# Designing a minibinder against a bacterial phosphohydrolase

The target is a bacterial metal-dependent phosphohydrolase, or possibly one domain of it.

Target sequence: MKVMGRGHPSETECLRLMDEYEMLPNIRAHSRRVHDVALLLGEHLFEAGLKLELPLLKAGALLHDIAKTATINNGGDHARLGAEWLSRRGHPAVAEIIREHVCLSRNPEEPWPLREVEIVNYADKRVLHDRVVTLNQRFDDLRQRYGRTEAALSRITANQRRSQCLEQKIFAHITISPDDLLAINEWS

Starting binder: ILERIDDAINSGKLTESQRQDAEDYRKVAKESLAMGVSESLLNRILDRMLEAAAEGLDFDVNDPDYSQ

Predicted complex (target, then binder):
Amino acid sequence: MKVMGRGHPSETECLRLMDEYEMLPNIRAHSRRVHDVALLLGEHLFEAGLKLELPLLKAGALLHDIAKTATINNGGDHARLGAEWLSRRGHPAVAEIIREHVCLSRNPEEPWPLREVEIVNYADKRVLHDRVVTLNQRFDDLRQRYGRTEAALSRITANQRRSQCLEQKIFAHITISPDDLLAINEWS
Amino acid sequence: ILERIDDAINSGKLTESQRQDAEDYRKVAKESLAMGVSESLLNRILDRMLEAAAEGLDFDVNDPDYSQ
């Protein structure tokens, strides 16, 4: 009988993949902080009764930027390439998180149930480099650095609104506030 | 690679924001060398950073393609 799927990679296997694909240390630090935010939220949501696979969420958060080093110098699509890598390694669920983490297939303004990928997408917007920040701080930084045209400003602002909607959707289920995530900056 | 980054930082051709990007990348490059990352990869990344700078753009090694 052929092995159909391998389940989700452990944290140890995620770290090994980071080494194999030469993830730069800053990208690893960013991914760890995204993992910290995502897993904290995922644990609260799981306790609230949402059907989430915490091992999948953990692996998806750790590996969402796995292909960024390979695409940093040519402007390639790291979400597509990383999804291809993880799919070929027998991790199709993780691959789908990686594929969608930049551009969600579902509009968060719609009443779709939360999935692991929405949590990763949100967590990614709450982390600037390796520090947890507010959505306002994240998007103010993006406008300052990349808001050179009316079109760019409009896109950044639209993305902020979607992220704020996703924030409300997540925190409606749990008893902590968005500002409580800032305490993660004090973790070792 | 570190010498090339230092030359760029000291060139007088970078804006303050771009110079900070280069300082940030220098830290990443130094740690990457200690981890065994190839110098040719690190040089290709620097080439992209300098190309962006010549076009008047920032290149944050932490967030290099952000338009999404």

All structures and outcomes here are computed rather than measured, so real binding may differ.

## Mutant 1

Q: What does E31->D + M35->G + L41->P do to the starting binder?

A: Predicted binding is greatly reduced, and the starting design remains the current lead. Binder E31 and M35 originally rest against target P25, while L41 grazes target E22 and T69. The mutant cannot be placed reliably. Glycine and proline may destabilize their helices, but no replacement is tested alone.

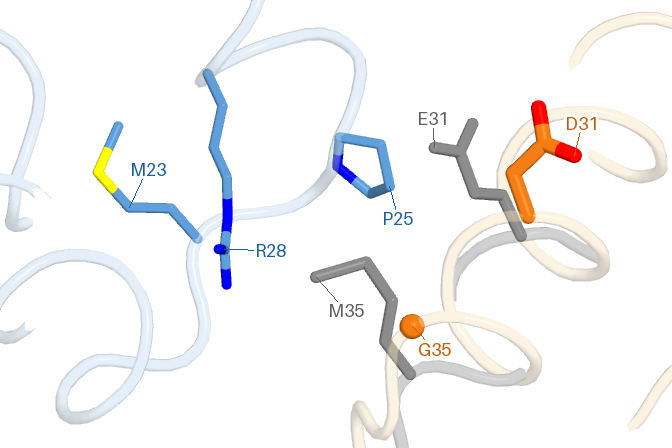
Binder M35->G and E31->D near target M23, P25 and R28, with old side chains gray, new ones orange and target residues blue. Throughout, dashed lines are the polar contacts of just the one model drawn; the discussion ignores those that don't recur across predictions.

## Mutant 2

Q: How does L42->I + D58->S + P64->F compare with the current lead?

A: It ranks about the same and is not kept. The binder shifts, and its loop position 64 leaves target I72 for target N26, I27, H30 and H129. Binder D63 loses its salt bridge to target R138, so gains and losses may cancel.

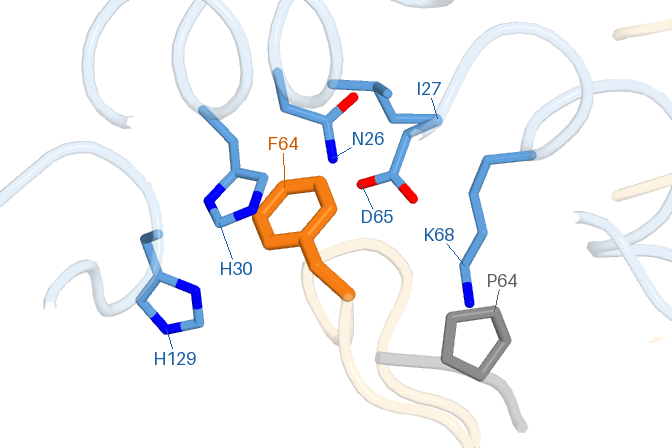
Binder P64->F near target N26, I27, H30 and H129, with the old binder laid onto the new pose.

## Mutant 3

Q: What follows from I45->W + R48->H + G56->Q?

A: The mutant ranks far worse and is dropped. In the current lead, I45 and R48 on the third helix meet target I72 and N73, and the binder's G56 backbone hydrogen-bonds to target R148. No dependable pose emerges afterward. Tryptophan may be too bulky here, though the other replacements could also contribute.

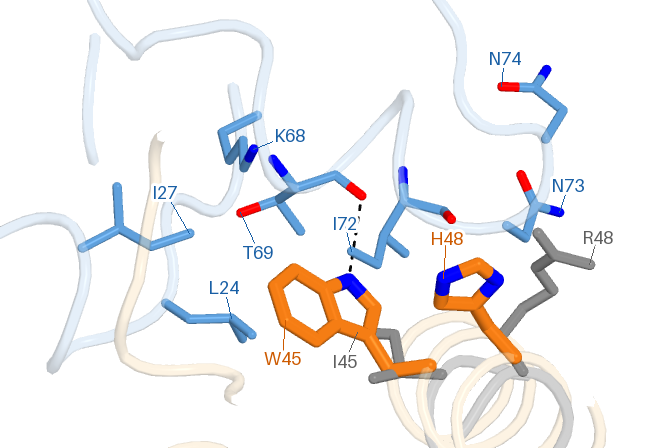
Binder I45->W and R48->H near target I72, N73 and N74.

## Mutant 4

Q: Does E31->R + D63->A + Q68->M alter predicted binding?

A: It is essentially unchanged, and the current lead stays. Binder R31 still touches target P25, while A63 gives up the salt bridge to target R138 and makes a backbone hydrogen bond to target K68. New contacts from binder S38 and L41 to target E22 may compensate.

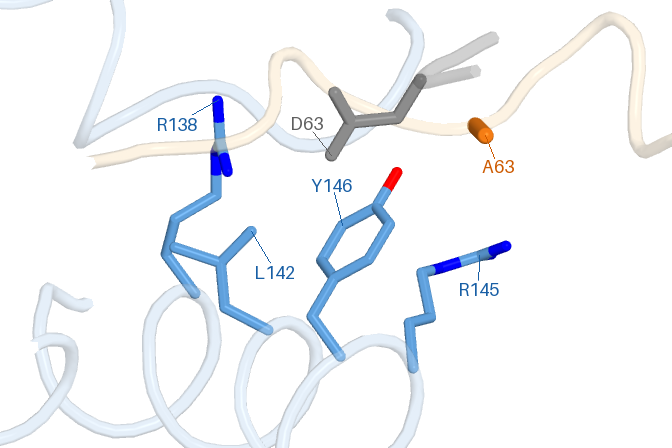
Binder D63->A near target R138, L142, R145 and Y146.

## Mutant 5

Q: What is the effect of D60->S alone?

A: The predicted effect is neutral, and D60 stays. Serine at this binder loop position loses the salt bridge to target R145, suggesting that the charge pair contributes little in the starting design.

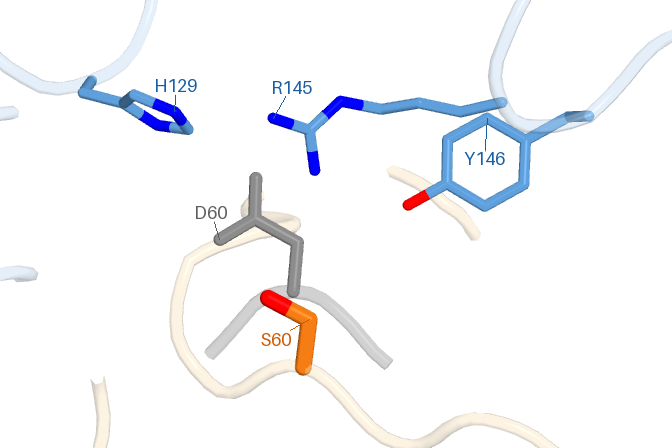
Binder D60->S near target H129, R145 and Y146.

## Mutant 6

Q: How does D60->F + D65->E fare?

A: The modelled interaction gets weaker, so neither is kept. Binder F60 lacks the salt bridge to target R145 and only brushes target Y146, while binder E65 makes marginal contacts. Since mutant 5 tolerates losing that bridge, the ring's bulk or the longer acid at 65 is a likelier cause.

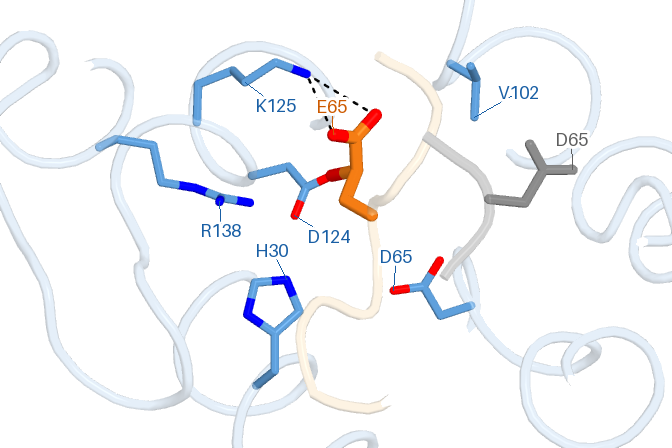
Binder D65->E near target H30, D65, D124 and R138, with the old binder laid onto the new pose.

## Mutant 7

Q: What happens with M35->I + D65->S?

A: Predicted binding is about the same, leaving the current lead in place. Binder I35 lies against target P25 as methionine does, so another hydrophobic side chain seems acceptable. Binder position 65 loses only faint contact with target G75 and G76.

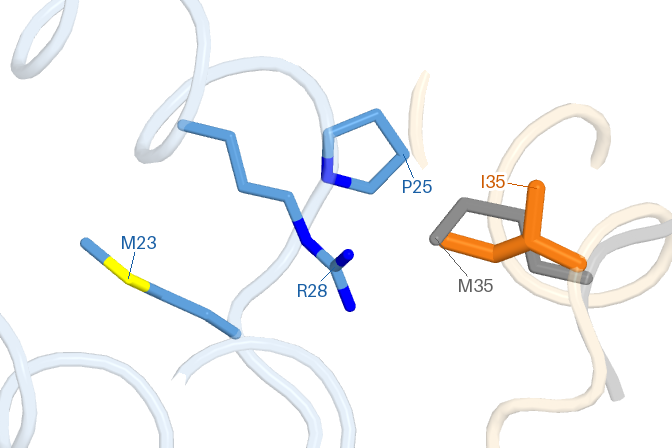
Binder M35->I near target M23, P25 and R28.

## Mutant 8

Q: What is the effect of P64->E alone?

A: Predicted binding is improved, and this becomes the current lead. Binder P64 rests on target I72, whereas E64 forms a salt bridge with target R138, touches target L142 and hydrogen-bonds through its backbone to target Y146. Both the charge pairing and a backbone freed from proline's ring may help.

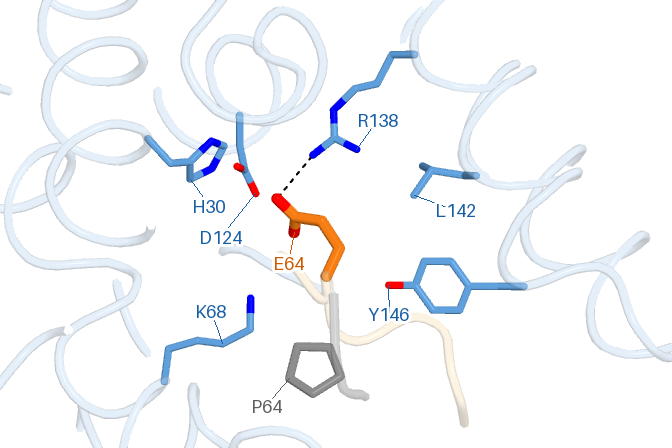
Binder P64->E near target R138, L142 and Y146, with the old binder laid onto the new pose.

## Mutant 9

Q: Where does N62->D rank?

A: It ranks worse, so N62 stays. Binder D62 keeps the hydrogen bond to target N26 and adds bonds to target H129 and K68, while binder D60 loses its bond to target Y146. These contacts do not clearly explain the decline; extra charge in an already acidic loop may be costly.

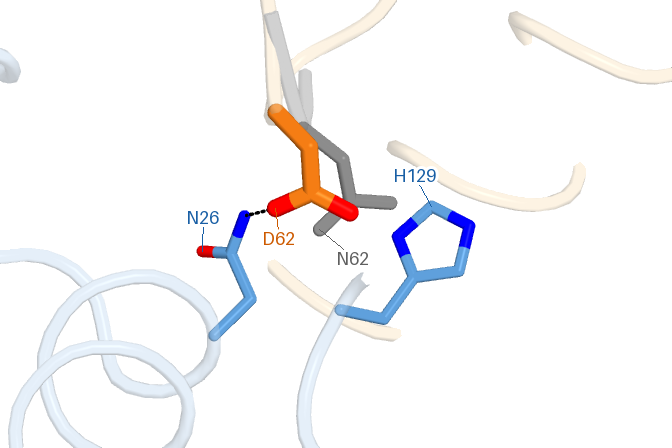
Binder N62->D near target N26 and H129.

## Mutant 10

Q: What does E64->W do?

A: It is predicted to impair binding and is dropped. The pose shifts, and binder W64 lies against target K68 and I72 instead of target R138, L142 and Y146. The large ring apparently cannot make up for glutamate's polar interactions.

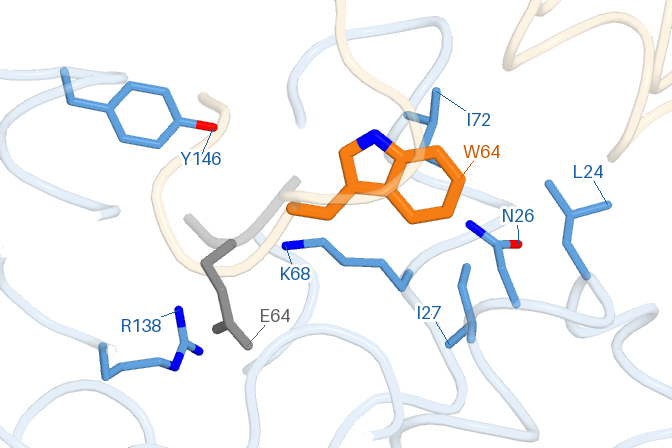
Binder E64->W near target K68, I72, R138 and Y146.

## Mutant 11

Q: How does E31->D + D60->E compare with the current lead?

A: The predicted effect is strongly negative, and neither is kept. Beforehand, binder E31 touches target P25, and binder D60 bonds to target R145 and Y146; afterward, the placement is uncertain. E31->D also appears in mutant 1, hinting that aspartate is too short or too poor a helix former, but it is never isolated.

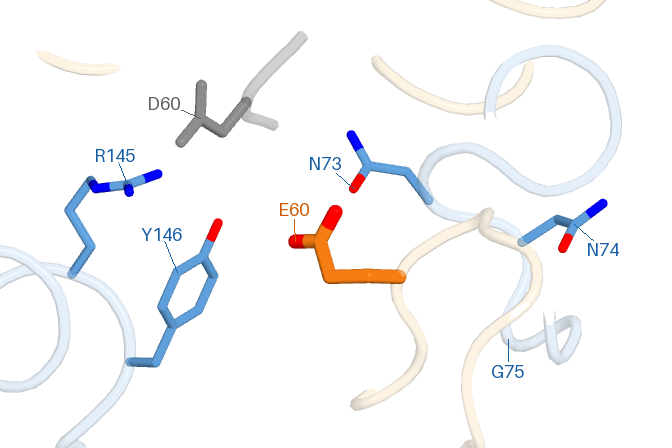
Binder D60->E near target R145 and Y146, with the mutant laid onto the earlier design's pose.

## Mutant 12

Q: What follows from V61->I + E64->I + S67->Y?

A: The ranking hardly moves, and the current lead stays. In a shifted pose, binder I61 reaches target I72, and binder Y67 settles against target Y146, R155 and I156. Binder I64 trades the salt bridge to target R138 for contact with target I27 and H30, perhaps offsetting those gains.

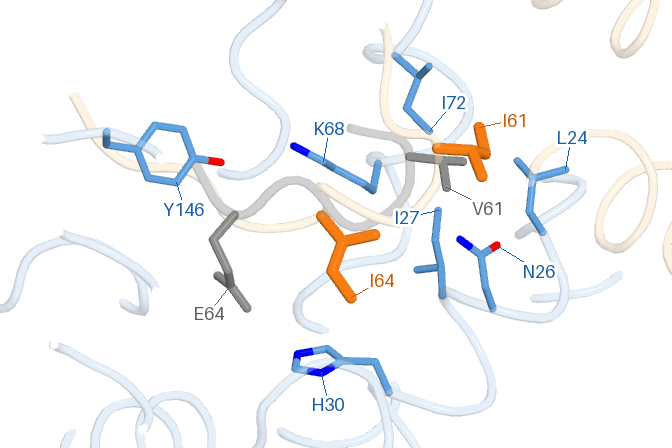
Binder E64->I and V61->I near target N26, I27, H30 and I72.

## Mutant 13

Q: How does R48->Y + V61->I fare?

A: The modelled interaction gets stronger, and both replacements enter the current lead. Binder position 48 moves from target N74 to N73, while binder I61 keeps its backbone bond to target N26 and adds contact with target I72. As the pose shifts, binder E64 loses its bridge to target R138 and meets target H30. Better packing around target I72 and N73 may explain the gain, though neither replacement can take sole credit.

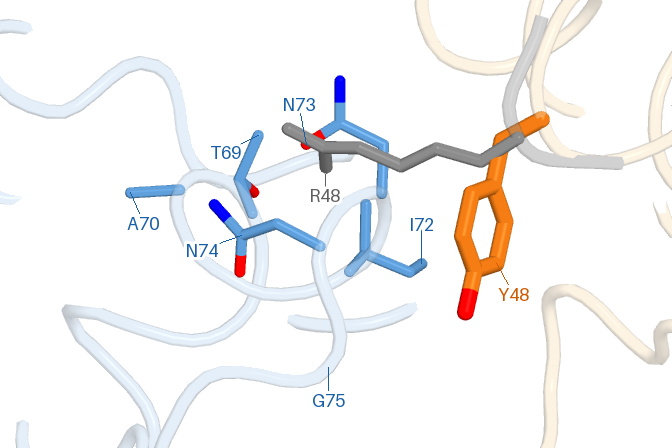
Binder R48->Y near target I72, N73 and N74.

## Mutant 14

Q: What happens with V37->I + Y66->D + S67->F?

A: This combination is predicted to improve binding and becomes the current lead. Binder I37 sits against target E22 and L24, which valine only skims. Binder F67 extends serine's contact with target Y146 to target L142 and I156, while binder position 66 stays peripheral. Fuller hydrophobic coverage is a plausible reason, but the contributions cannot be separated.

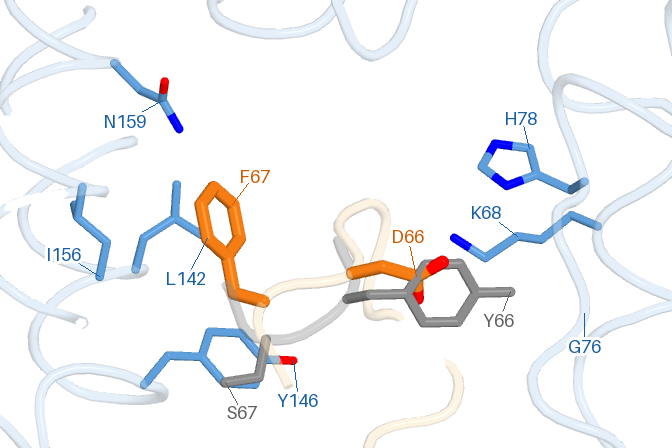
Binder Y66->D and S67->F near target H78, L142, Y146 and I156.

## Mutant 15

Q: Does A8->M + Y25->F + E39->S alter predicted binding?

A: It is roughly unchanged, and the mutant is set aside. These positions, one on each binder helix, have no lasting target contact before or after, which probably explains the result.

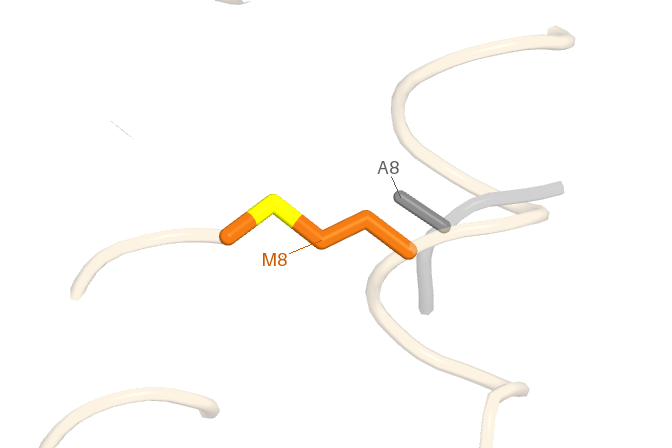
Binder A8->M, with no target residue close enough to be drawn.

## Mutant 16

Q: Where does N43->Y rank?

A: It ranks about level with the current lead and is not kept. Neither side chain at this site on the binder's third helix engages the target. Some loop contacts disappear, including binder D63's salt bridge to target R145, without evident cost.

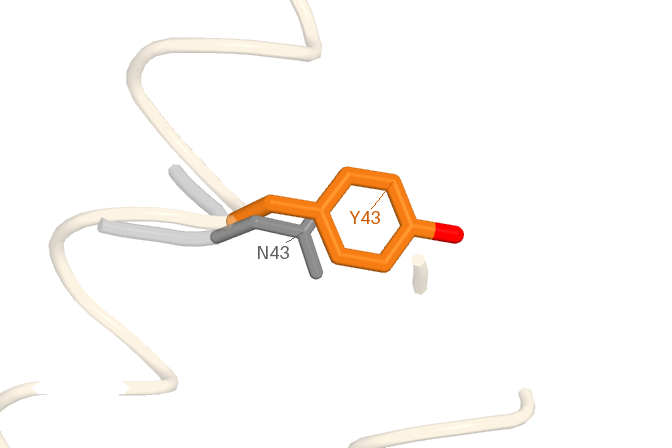
Binder N43->Y, with no target residue near enough to show.

## Mutant 17

Q: What does S40->D + N43->Y do?

A: The predicted effect is neutral, and the current lead stays. Both binder positions remain off the interface. Taken with mutant 16, this suggests that aspartate at 40 makes little difference.

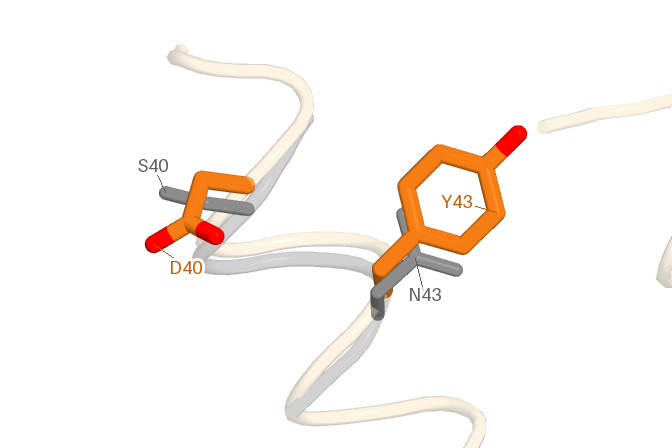
Binder S40->D and N43->Y, with no target residue within drawing range.

## Mutant 18

Q: How does V28->M + I45->Q + E64->S fare?

A: Predicted binding is sharply reduced, and the mutant is dropped. Binder M28 keeps valine's contacts with target L24, P25 and N26. However, binder Q45 loses close packing with target I72, and binder S64 loses contact with target H30 and hydrogen bonding to target H129. Either loss could matter, and a cost from methionine cannot be excluded.

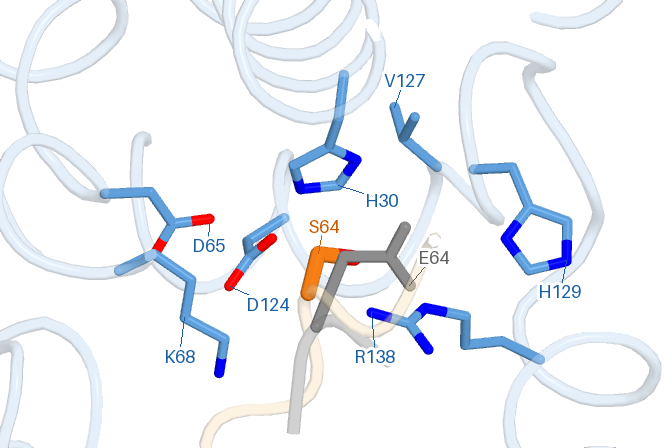
Binder E64->S near target H30, K68, H129 and R138.

## The resulting design

Mutant 14 is the best overall and ranks far better than the start. It carries V37->I + R48->Y + V61->I + P64->E + Y66->D + S67->F.

Final binder: ILERIDDAINSGKLTESQRQDAEDYRKVAKESLAMGISESLLNRILDYMLEAAAEGLDFDINDEDDFQ

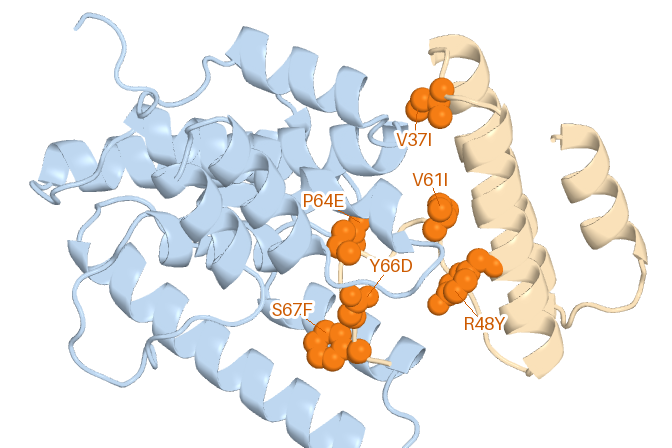
The whole final complex, with the target pale blue, the binder pale orange and side chains that differ from the start as orange spheres.

## What this target wants from a binder

The predictions favor hydrophobic side chains along target residues 22 to 28, supplied by binder V28, M35 and I37, with the long side chain of binder E31 beside target P25. Binder I45 and F59 cover target I72, and the aromatic binder Y48 meets target N73. Binder F67 offers a ring to the patch formed by target L142, Y146 and I156. Support for these choices comes from contacts and combined replacements.

They also favor specific polar groups in the binder's final loop. Single replacements support glutamate over proline or tryptophan at 64, and neutral asparagine over aspartate at 62. In the final model, both hydrogen-bond to target H129, and binder N62 also bonds to target N26. Binder D58, D60, D63 and D65 form salt bridges with the target's basic residues R148, R145, K125 and R138, although the D60 bridge appears dispensable in the starting design.

The predictions argue against aspartate at binder position 62 and tryptophan at 64. With less certainty, because they appear only in combinations, they also disfavor aspartate at 31, glycine or proline in the contacting helices, tryptophan or glutamine at 45, and serine at 64. Replacements away from the interface bring no predicted gain.